# A minibinder for a DUF1311 domain protein: notes on an interface

The target is a DUF1311 domain-containing protein from Azospirillum.

Target sequence: MTTRTRTVRWMAGTALLSVTLCATVGTGQAADGPGLAQRVLAQPAEPRPKDCDANMLSLKICAAAEFRQADKALNTAYQAARKEMPDDKARALLLDAQRAWLKYRDAMCEWEGDGLYRDGSMSGLVILNCLTRVTTEQAKALDNAIKP

Starting binder, the first template: MKTFEDFLKEIKEGKTPYPLVGSEIIGEAGKTREENIKILKDFYEKKGFKRDDIKVYFDEENPREILVKIKKNQFIFKITKDDKLKFLKAYSLQ

Computed backbone of the complex, before any changes:
């Protein structure tokens, strides 16, 4: 396997804050607010229960924790992929793709949780499961894309 | 087309199937939470799951919805307006 060559140009023009993708300003997913995933991540983390299966509240707290872990893994995978890009054009394409994917994540999981069944649901758990699943899949896709 | 039975077969084989969306009526709902727990445990036991592995949860914010958890697998049911148990969705946690 060969190590991919990197250019120094990424160091001059790219702040880590570009990877916080939707964190500092509205994402454009909602006209006047943060998207679904950012609303979930903005809530304070609850203390992890000793038994995640004890009751519905414990299931929800643990599901939120799983999504926070998946989101962290995605950010790590994105940073790794960014570092492996050969030039600024490739990094810009990756950023554009990631920004589009973040909008996709919000829309897909909103639909899966609230849209698919109009009579209401345990949408909090369904949404958190969707967010975790698609985020984990994207992190794996980014990691696989940079492997030889 | 994947069915509810296909989903059950996959999880018994130790697989992590893709989420399943359904609309299947599995029977009459019970009149109490205790009756619905029994109905759902009996239902999954007949499908070959150990009764002790079948956990049933209710949500006060969505009182007509029921979660059945069997190890890493979650099944969402609804009590319809005409008091049927309707399967809505199944998924596996990682």
């Amino acid at each position: 396997m060969t190590t991919r060559t990197r250019t120094v140009r990424w160091m001059a023009g790219t702040a880590l804050l570009s990877v916080t993708l939707c964190a500092t300003v509205g994402t454009g997913q909602a006209a006047d607010g943060p998207g679904l995933a950012q609303r979930v991540l903005a809530q304070p983390a609850e203390p992890r229960p000793k038994d995640c299966d004890a009751n519905m509240l414990s299931l929800k707290i643990c599901a939120a924790a799983e999504f926070r872990q998946a989101d962290k893994a995605l950010n790590t995978a994105y940073q790794a992929a960014r570092k492996e890009m050969p030039d600024d054009k490739a990094r810009a394409l990756l950023l554009d793709a990631q920004r589009a994917w973040l909008k996709y994540r919000d829309a897909m999981c909103e639909w899966e949780g609230d849209g698919l069944y109009r009579d209401g649901s345990m949408s909090g758990l369904v949404i958190l499961n969707c967010l975790t699943r698609v985020t984990t899949e994207q992190a794996k896709a980014l990691d696989n894309a940079i492997k030889p | 087309m994947k069915t509810f039975e296909d989903f059950l077969k996959e999880i018994k084989e130790g697989k992590t199937p893709y989420p399943l969306v359904g609309s299947e009526i599995i029977g009459e709902a019970g009149k109490t939470r205790e009756e619905n727990i029994k109905i759902l445990k009996d239902f999954y036991e007949k499908k070959g799951f150990k009764r002790d592995d079948i956990k049933v949860y209710f949500d006060e914010e969505n009182p007509r919805e029921i979660l059945v958890k069997i190890k890493k697998n979650q099944f969402i049911f609804k009590i319809t307006k005409d008091d049927k148990l309707k399967f809505l969705k199944a998924y596996s946690l990682q």

Nothing here was measured at the bench; the structures and the binding outcomes alike are computed predictions.

## Strand 4, where residues 88 and 91 sit

The first variant put tyrosine in place of Leu88 and proline in place of Tyr91, both on the binder's strand 4. Together the replacements were predicted to diminish binding, so the template stayed as it was. In the template, Leu88 lay against the target's Tyr117, and Tyr91 against its Asn129. Tyr88 kept its neighbour, but Pro91 had no lasting contact with the target. Proline is a small side chain that cannot reach as far as tyrosine, which may have contributed, though the pair was never separated. New contacts elsewhere, including a salt bridge from the binder's Lys55 to the target's Asp53, did not make up the difference.

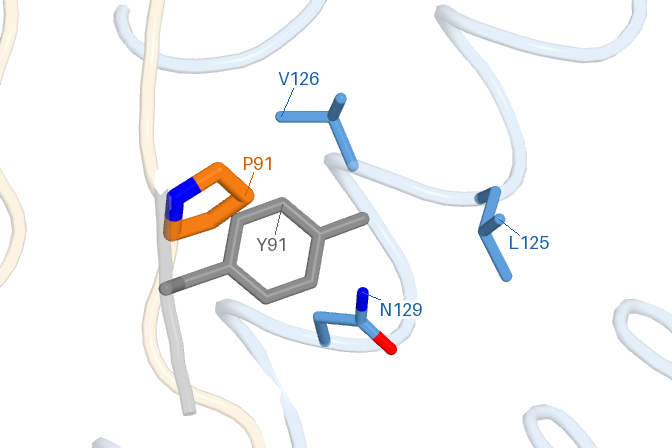
Close-up of proline in place of Tyr91, with the old side chain in gray, the new one in orange and the target's Leu125, Val126 and Asn129 in blue. In every panel, a dashed line is a polar contact in that particular model; the description keeps to bonds found in a majority of the models.

## Strand 3 and the flanking loops

The next variant carried a single replacement, valine in place of Ile76 on strand 3. The modelled interface deteriorated, and the template was kept. Ile76 had made only slight contact with the target's Val126, whereas Val76 rested against Tyr117 and Met122. Gln74 and Tyr91 of the binder also gained hydrogen bonds to the target's Asn129, while the binder's Lys69 lost its contact with Asp53. On paper this was more contact, not less, so the contacts do not explain the result.

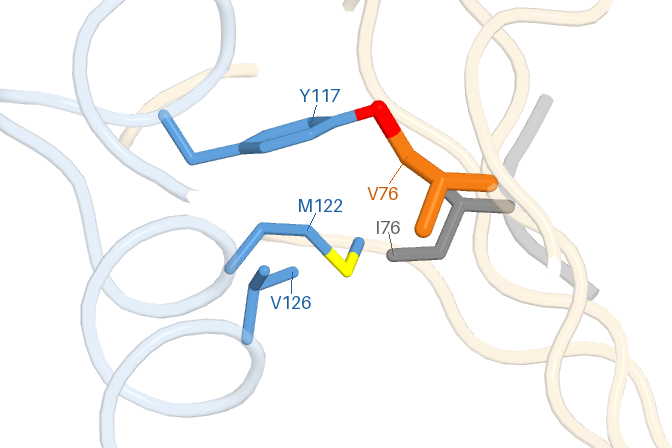
Close-up of valine in place of Ile76, with the target's Tyr117, Met122 and Val126.

Two loop positions changed in the following variant: glutamate in place of Pro19 and tyrosine in place of Leu93. It was predicted to bind less well than the template, which again stood. Pro19 had lain against the target's Arg133; Glu19 instead came near Glu112, another negative charge. Tyr93 was no better placed than Leu93, each only grazing Asn129, and the binder's Lys89 lost its contact with the target's Val126. Repulsion between the two glutamates is a likely part of the cause, but the tyrosine cannot be cleared.

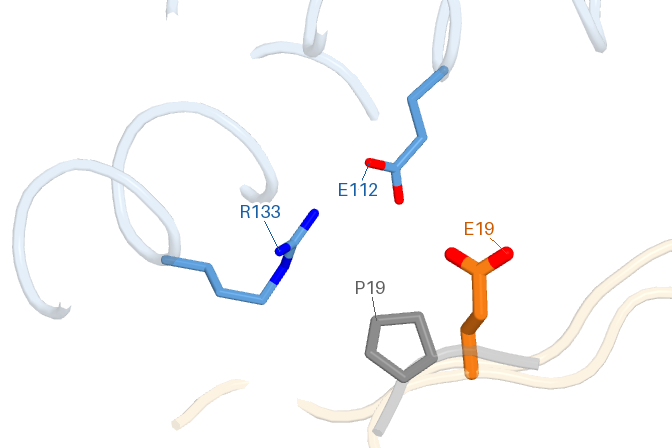
Close-up of glutamate in place of Pro19, with the target's Glu112 and Arg133.

Another pair of loop replacements followed, aspartate in place of Glu61 and alanine in place of Leu93. Predicted binding was about level with the template's, and neither change was carried forward. Glu61 had made only marginal contact with the target's Lys60, and Asp61 made none that lasted. Ala93, like Leu93, stayed at the fringe of Asn129. Elsewhere, the binder's Glu65 gained a hydrogen bond to Tyr117, Ile76 gained contact with the same residue, and the backbone of Ser92 bonded to Asn129, while Lys89 lost its packing against Glu112. With so little contact at stake at either position, a level result is unsurprising.

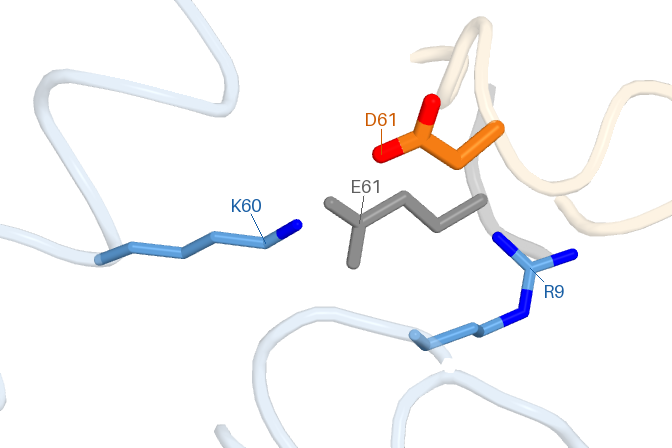
Close-up of aspartate in place of Glu61, with the target's Arg9 and Lys60.

## Residues 78 and 89, facing the target's charged groups

This variant placed arginine at Lys78 on strand 3 and phenylalanine at Lys89 on strand 4. The pair was predicted to boost binding, and both replacements entered the template. Lys78 had formed a salt bridge with the target's Asp119; Arg78 kept the positive charge but was modelled with a hydrogen bond to that residue's backbone instead. Lys89 had paired with Glu112 and touched Val126. Phe89 gave up the ion pair and settled against Tyr117 and Val126. An aromatic ring suits those two neighbours, which may have repaid the lost charge pairing, but the share owed to each replacement is unknown.

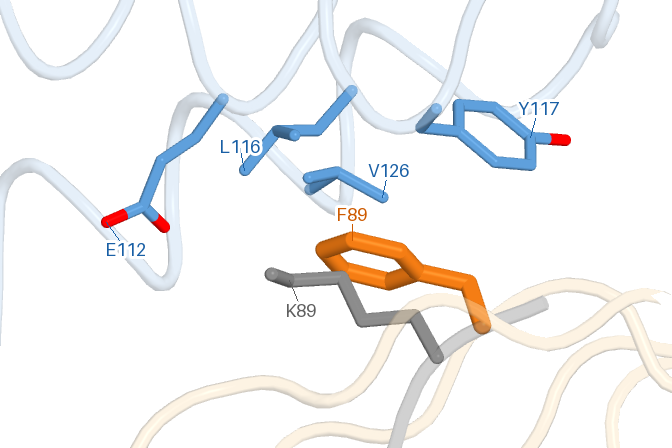
Close-up of phenylalanine in place of Lys89, with the target's Glu112, Leu116, Tyr117 and Val126.

## The greasy patch under strands 1 and 2

With Arg78 and Phe89 in the template, the next variant put isoleucine in place of Val21, in a loop, and tyrosine in place of Leu67, on strand 2. The modelled interface deteriorated sharply, and the template was left alone. Ile21 kept the contact Val21 had made with the target's Leu116. Leu67 had rested against Met56 and Met122; Tyr67 touched both, and Leu59 and Leu125 as well. More contact thus came with a much poorer prediction. One possible reason is that tyrosine brings bulk and a polar hydroxyl into an oily patch, though the isoleucine was not tested apart from it.

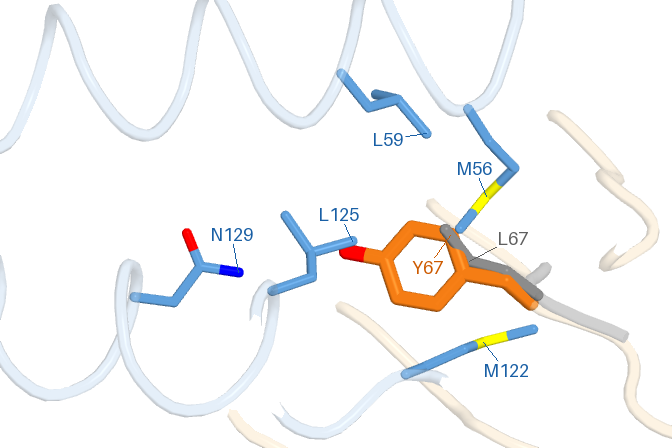
Close-up of tyrosine in place of Leu67, with the target's Met56, Leu59, Met122, Leu125 and Asn129.

Leucine in place of Tyr57, on strand 1, was then tried alone. Predicted binding hardly moved, and Tyr57 stayed in the template. The tyrosine had a hydrogen bond to the backbone of the target's Asp53 and lay against Asp53, Asn55 and Leu59. Leu57 lost the hydrogen bond, kept all three neighbours and added Met56. Losing a polar contact while gaining an oily one may have roughly balanced out.

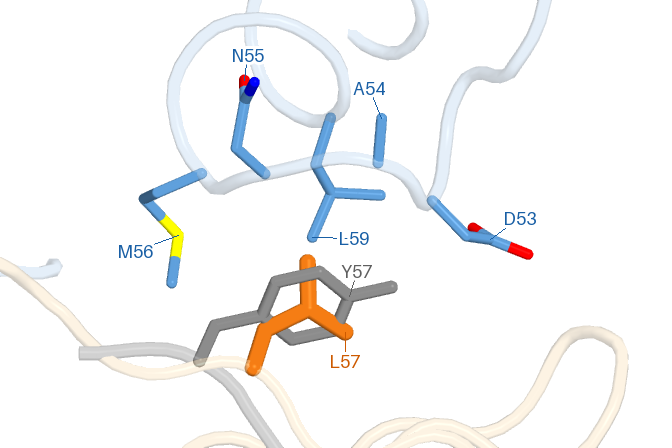
Close-up of leucine in place of Tyr57, with the target's Asp53, Ala54, Asn55, Met56 and Leu59.

## Residues 91 and 57, with their neighbours

Back on strand 4, phenylalanine in place of Tyr91 also came alone. The prediction was a near tie, so the tyrosine remained. Tyr91 had touched only the target's Asn129, while Phe91 reached Leu125 and Val126 too. The binder's Gln74 lost a hydrogen bond to Asn129, and the backbone of Ser92 gained one to the same residue. The wider oily contact suited phenylalanine, but brought no clear predicted gain in this setting.

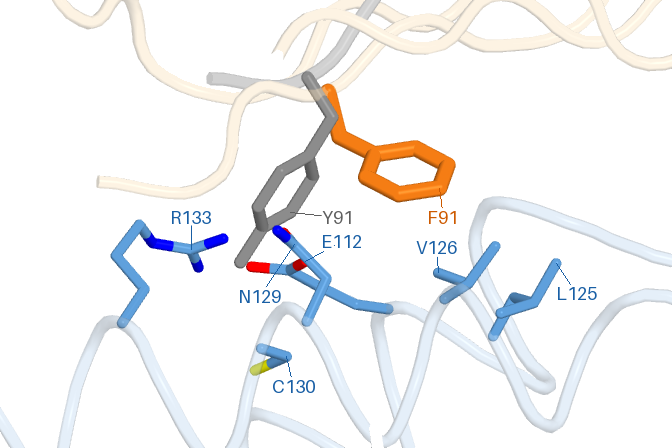
Close-up of phenylalanine in place of Tyr91, with the target's Glu112, Leu125, Val126, Asn129, Cys130 and Arg133.

A double variant then set alanine in place of Tyr57 on strand 1 and histidine in place of Asn62 in the nearby loop. It was predicted to diminish binding, and neither replacement was kept. Ala57 only brushed the target's Asp53 and Leu59, where Tyr57 had made fuller contact and a hydrogen bond. His62 did settle against Ser121, which Asn62 had scarcely met, but the binder's Asp59 lost its hydrogen bond to that same serine. Alanine is probably too small to fill the space at position 57, though histidine may have played a part.

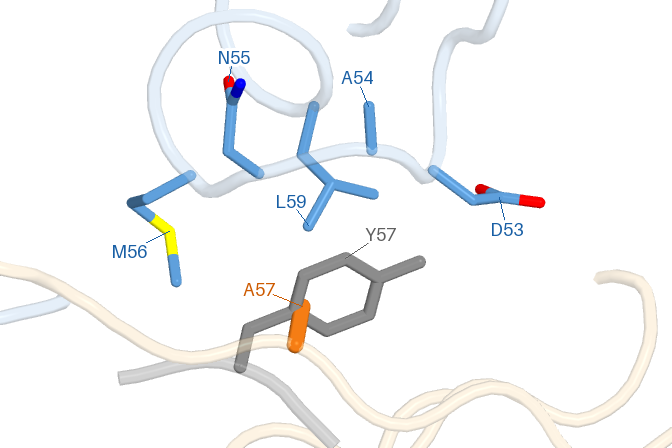
Close-up of alanine in place of Tyr57, with the target's Asp53, Ala54, Asn55, Met56 and Leu59.

Leucine in place of Tyr57 returned, this time joined by valine in place of Leu88 on strand 4. The modelled interface improved, and both replacements were carried forward. Leu57 again touched the target's Asp53, Asn55, Met56 and Leu59. Leu88 had only skirted Tyr117, and Val88 held no steady contact at all. Since Leu57 alone had merely matched the template, the gain belongs to the pair or to Val88, and the contacts do not show why.

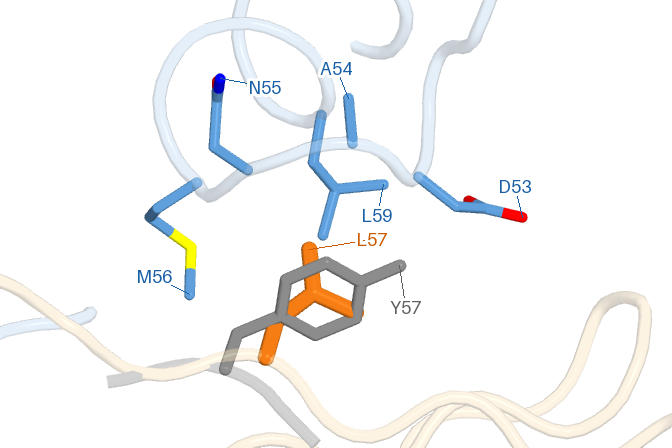
Close-up of leucine in place of Tyr57, with the target's Asp53, Ala54, Asn55, Met56 and Leu59.

On this updated template, phenylalanine in place of Tyr91 was tried once more, by itself. This time it was predicted to boost binding, and Phe91 joined the template. Tyr91 had touched the target's Val126 and Asn129 and hydrogen-bonded to the latter; Phe91 gave up that bond and added contact with Leu125. The binder's Leu67 also regained Met56, and Glu65 gained a hydrogen bond to Ser121, while Gln74 lost its bond to Asn129. Phenylalanine's oily ring fits Leu125 and Val126, but the earlier tie suggests that its benefit depends on the residues around it.

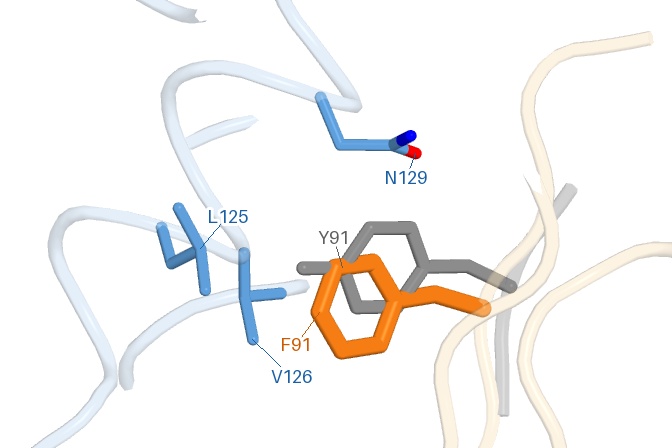
Close-up of phenylalanine in place of Tyr91, with the target's Leu125, Val126 and Asn129.

## The end of strand 4 and the loop beyond

Isoleucine in place of Leu93, in the loop after strand 4, was predicted to bind about as well as the template, which kept its leucine. Leu93 had rested against the target's Thr132 and Arg133; Ile93 held on to Arg133 and exchanged Thr132 for Asn129. The two side chains are alike in size and oiliness, which fits the tie.

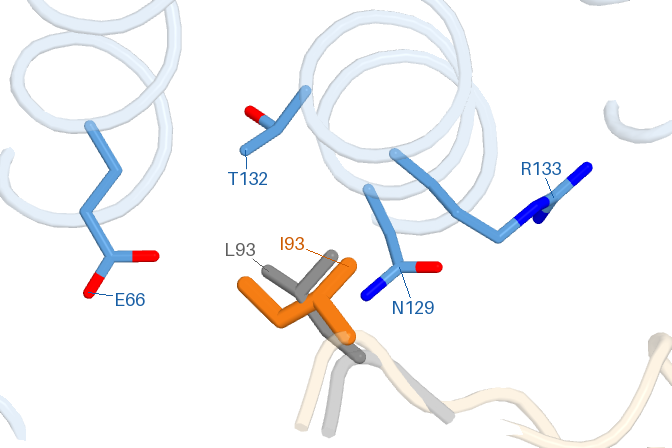
Close-up of isoleucine in place of Leu93, with the target's Glu66, Asn129, Thr132 and Arg133.

Threonine in place of Phe91 tested the recently adopted ring. The modelled interface neither gained nor lost appreciably, and Phe91 stayed. Phe91 had touched Leu125, Val126 and Asn129 of the target, whereas Thr91 only grazed Asn129 and Arg133. Gln74 recovered its hydrogen bond to Asn129, and the binder's Phe89 gained contact with Glu112, but Glu65 lost its bond to Ser121 and Leu67 its contact with Met56. The gains elsewhere may have offset the smaller side chain.

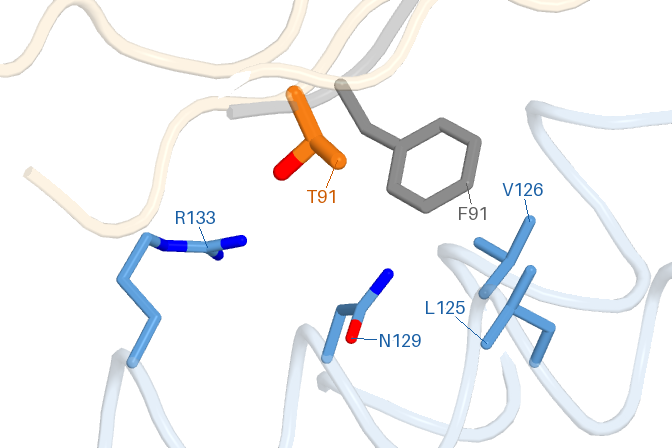
Close-up of threonine in place of Phe91, with the target's Leu125, Val126, Asn129 and Arg133.

The next variant combined methionine in place of Lys72, in a loop, with tryptophan in place of Val88 on strand 4. Predicted binding came out level, and the template was unchanged. Lys72 had formed a salt bridge with the target's Glu66, which the uncharged Met72 could not make. Trp88 stayed against Tyr117, as Val88 had been, and added a hydrogen bond to the backbone of Arg118. That new bond may have compensated for the lost charge pair, but the two effects were not separated.

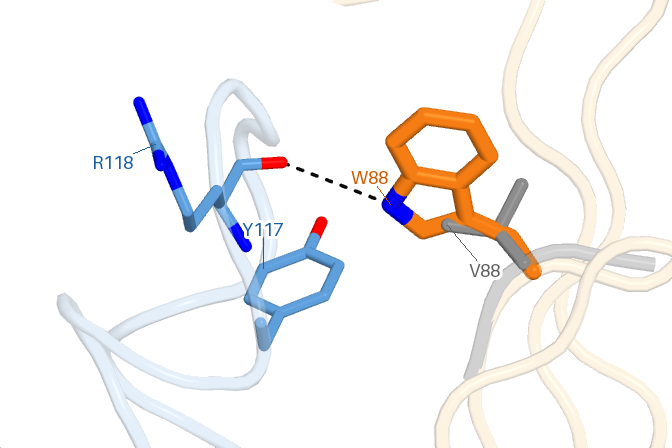
Close-up of tryptophan in place of Val88, with the target's Tyr117 and Arg118.

## Strand 2 against the 119 to 122 loop

Tyrosine in place of Glu65, on strand 2, left predicted binding essentially where it was, and Glu65 was retained. The glutamate had hydrogen-bonded to the target's Tyr117 and to both the side chain and backbone of Ser121, with Gly120 alongside. Tyr65 bonded to Asp119 instead and lay against Asp119 and Ser121. The binder's Arg78 gained a salt bridge with Asp119 but lost its bond to the backbone of Arg118. Both side chains can hydrogen-bond, so one polar arrangement may simply have replaced another.

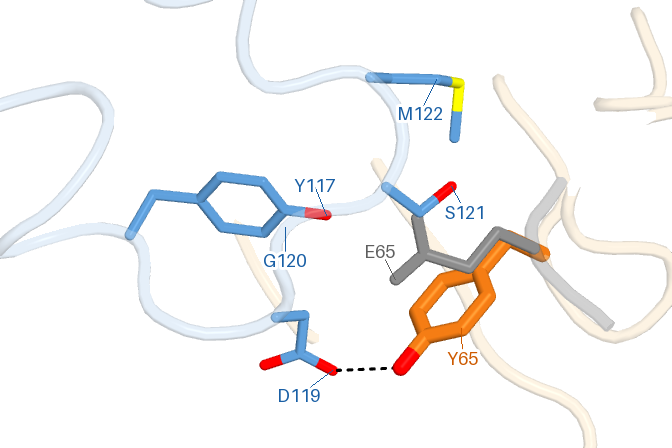
Close-up of tyrosine in place of Glu65, with the target's Tyr117, Asp119, Gly120, Ser121 and Met122.

## The best design

The best design was the template holding Leu57, Arg78, Val88, Phe89 and Phe91. It was predicted to bind far better than the starting binder, with a confidently modelled interface.

Best binder: MKTFEDFLKEIKEGKTPYPLVGSEIIGEAGKTREENIKILKDFYEKKGFKRDDIKVLFDEENPREILVKIKKNQFIFRITKDDKLKFVFAFSLQ

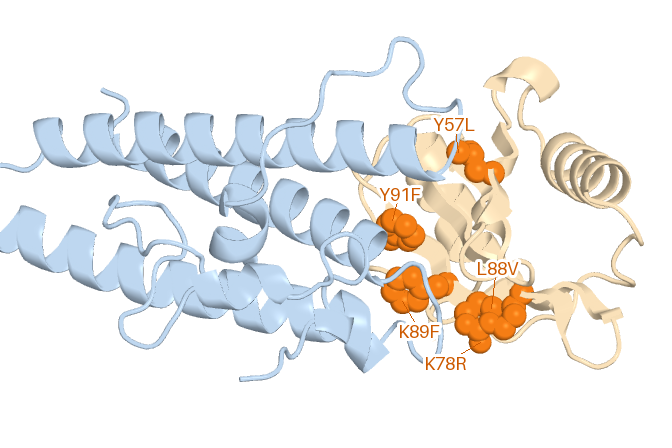
The whole final complex, with the target in pale blue, the binder in pale orange and the side chains that differ from the start as orange spheres.

## What this target wants from a binder

The predictions favor an oily core with polar contacts around it. At position 57, leucine suits the ground between the target's Asp53 and Leu59; tyrosine was its equal when swapped alone, and alanine looks too small. Position 67 is best left as leucine, facing Met56, Met122 and Leu125, since tyrosine featured in the steepest predicted loss. Ile76 also deserves keeping, because even valine was predicted to be worse.

On strand 4, phenylalanine at 89 is favored against Tyr117 and Val126, together with arginine at 78 near Asp119; the two were only tested jointly. Phenylalanine at 91 helped in one setting, yet tyrosine and threonine each tied with it in others, so an aromatic there is a preference, not a requirement. Proline at 91 is a doubtful choice. Position 88 accepts valine or tryptophan, and 93 appears to tolerate different oily side chains.

Around the rim, position 65 wants a side chain able to hydrogen-bond, with glutamate and tyrosine predicted to serve equally. The salt bridge from Lys72 to Glu66 may be dispensable, though it was removed only alongside another change. A negative charge at position 19, close to the target's Glu112, is best avoided.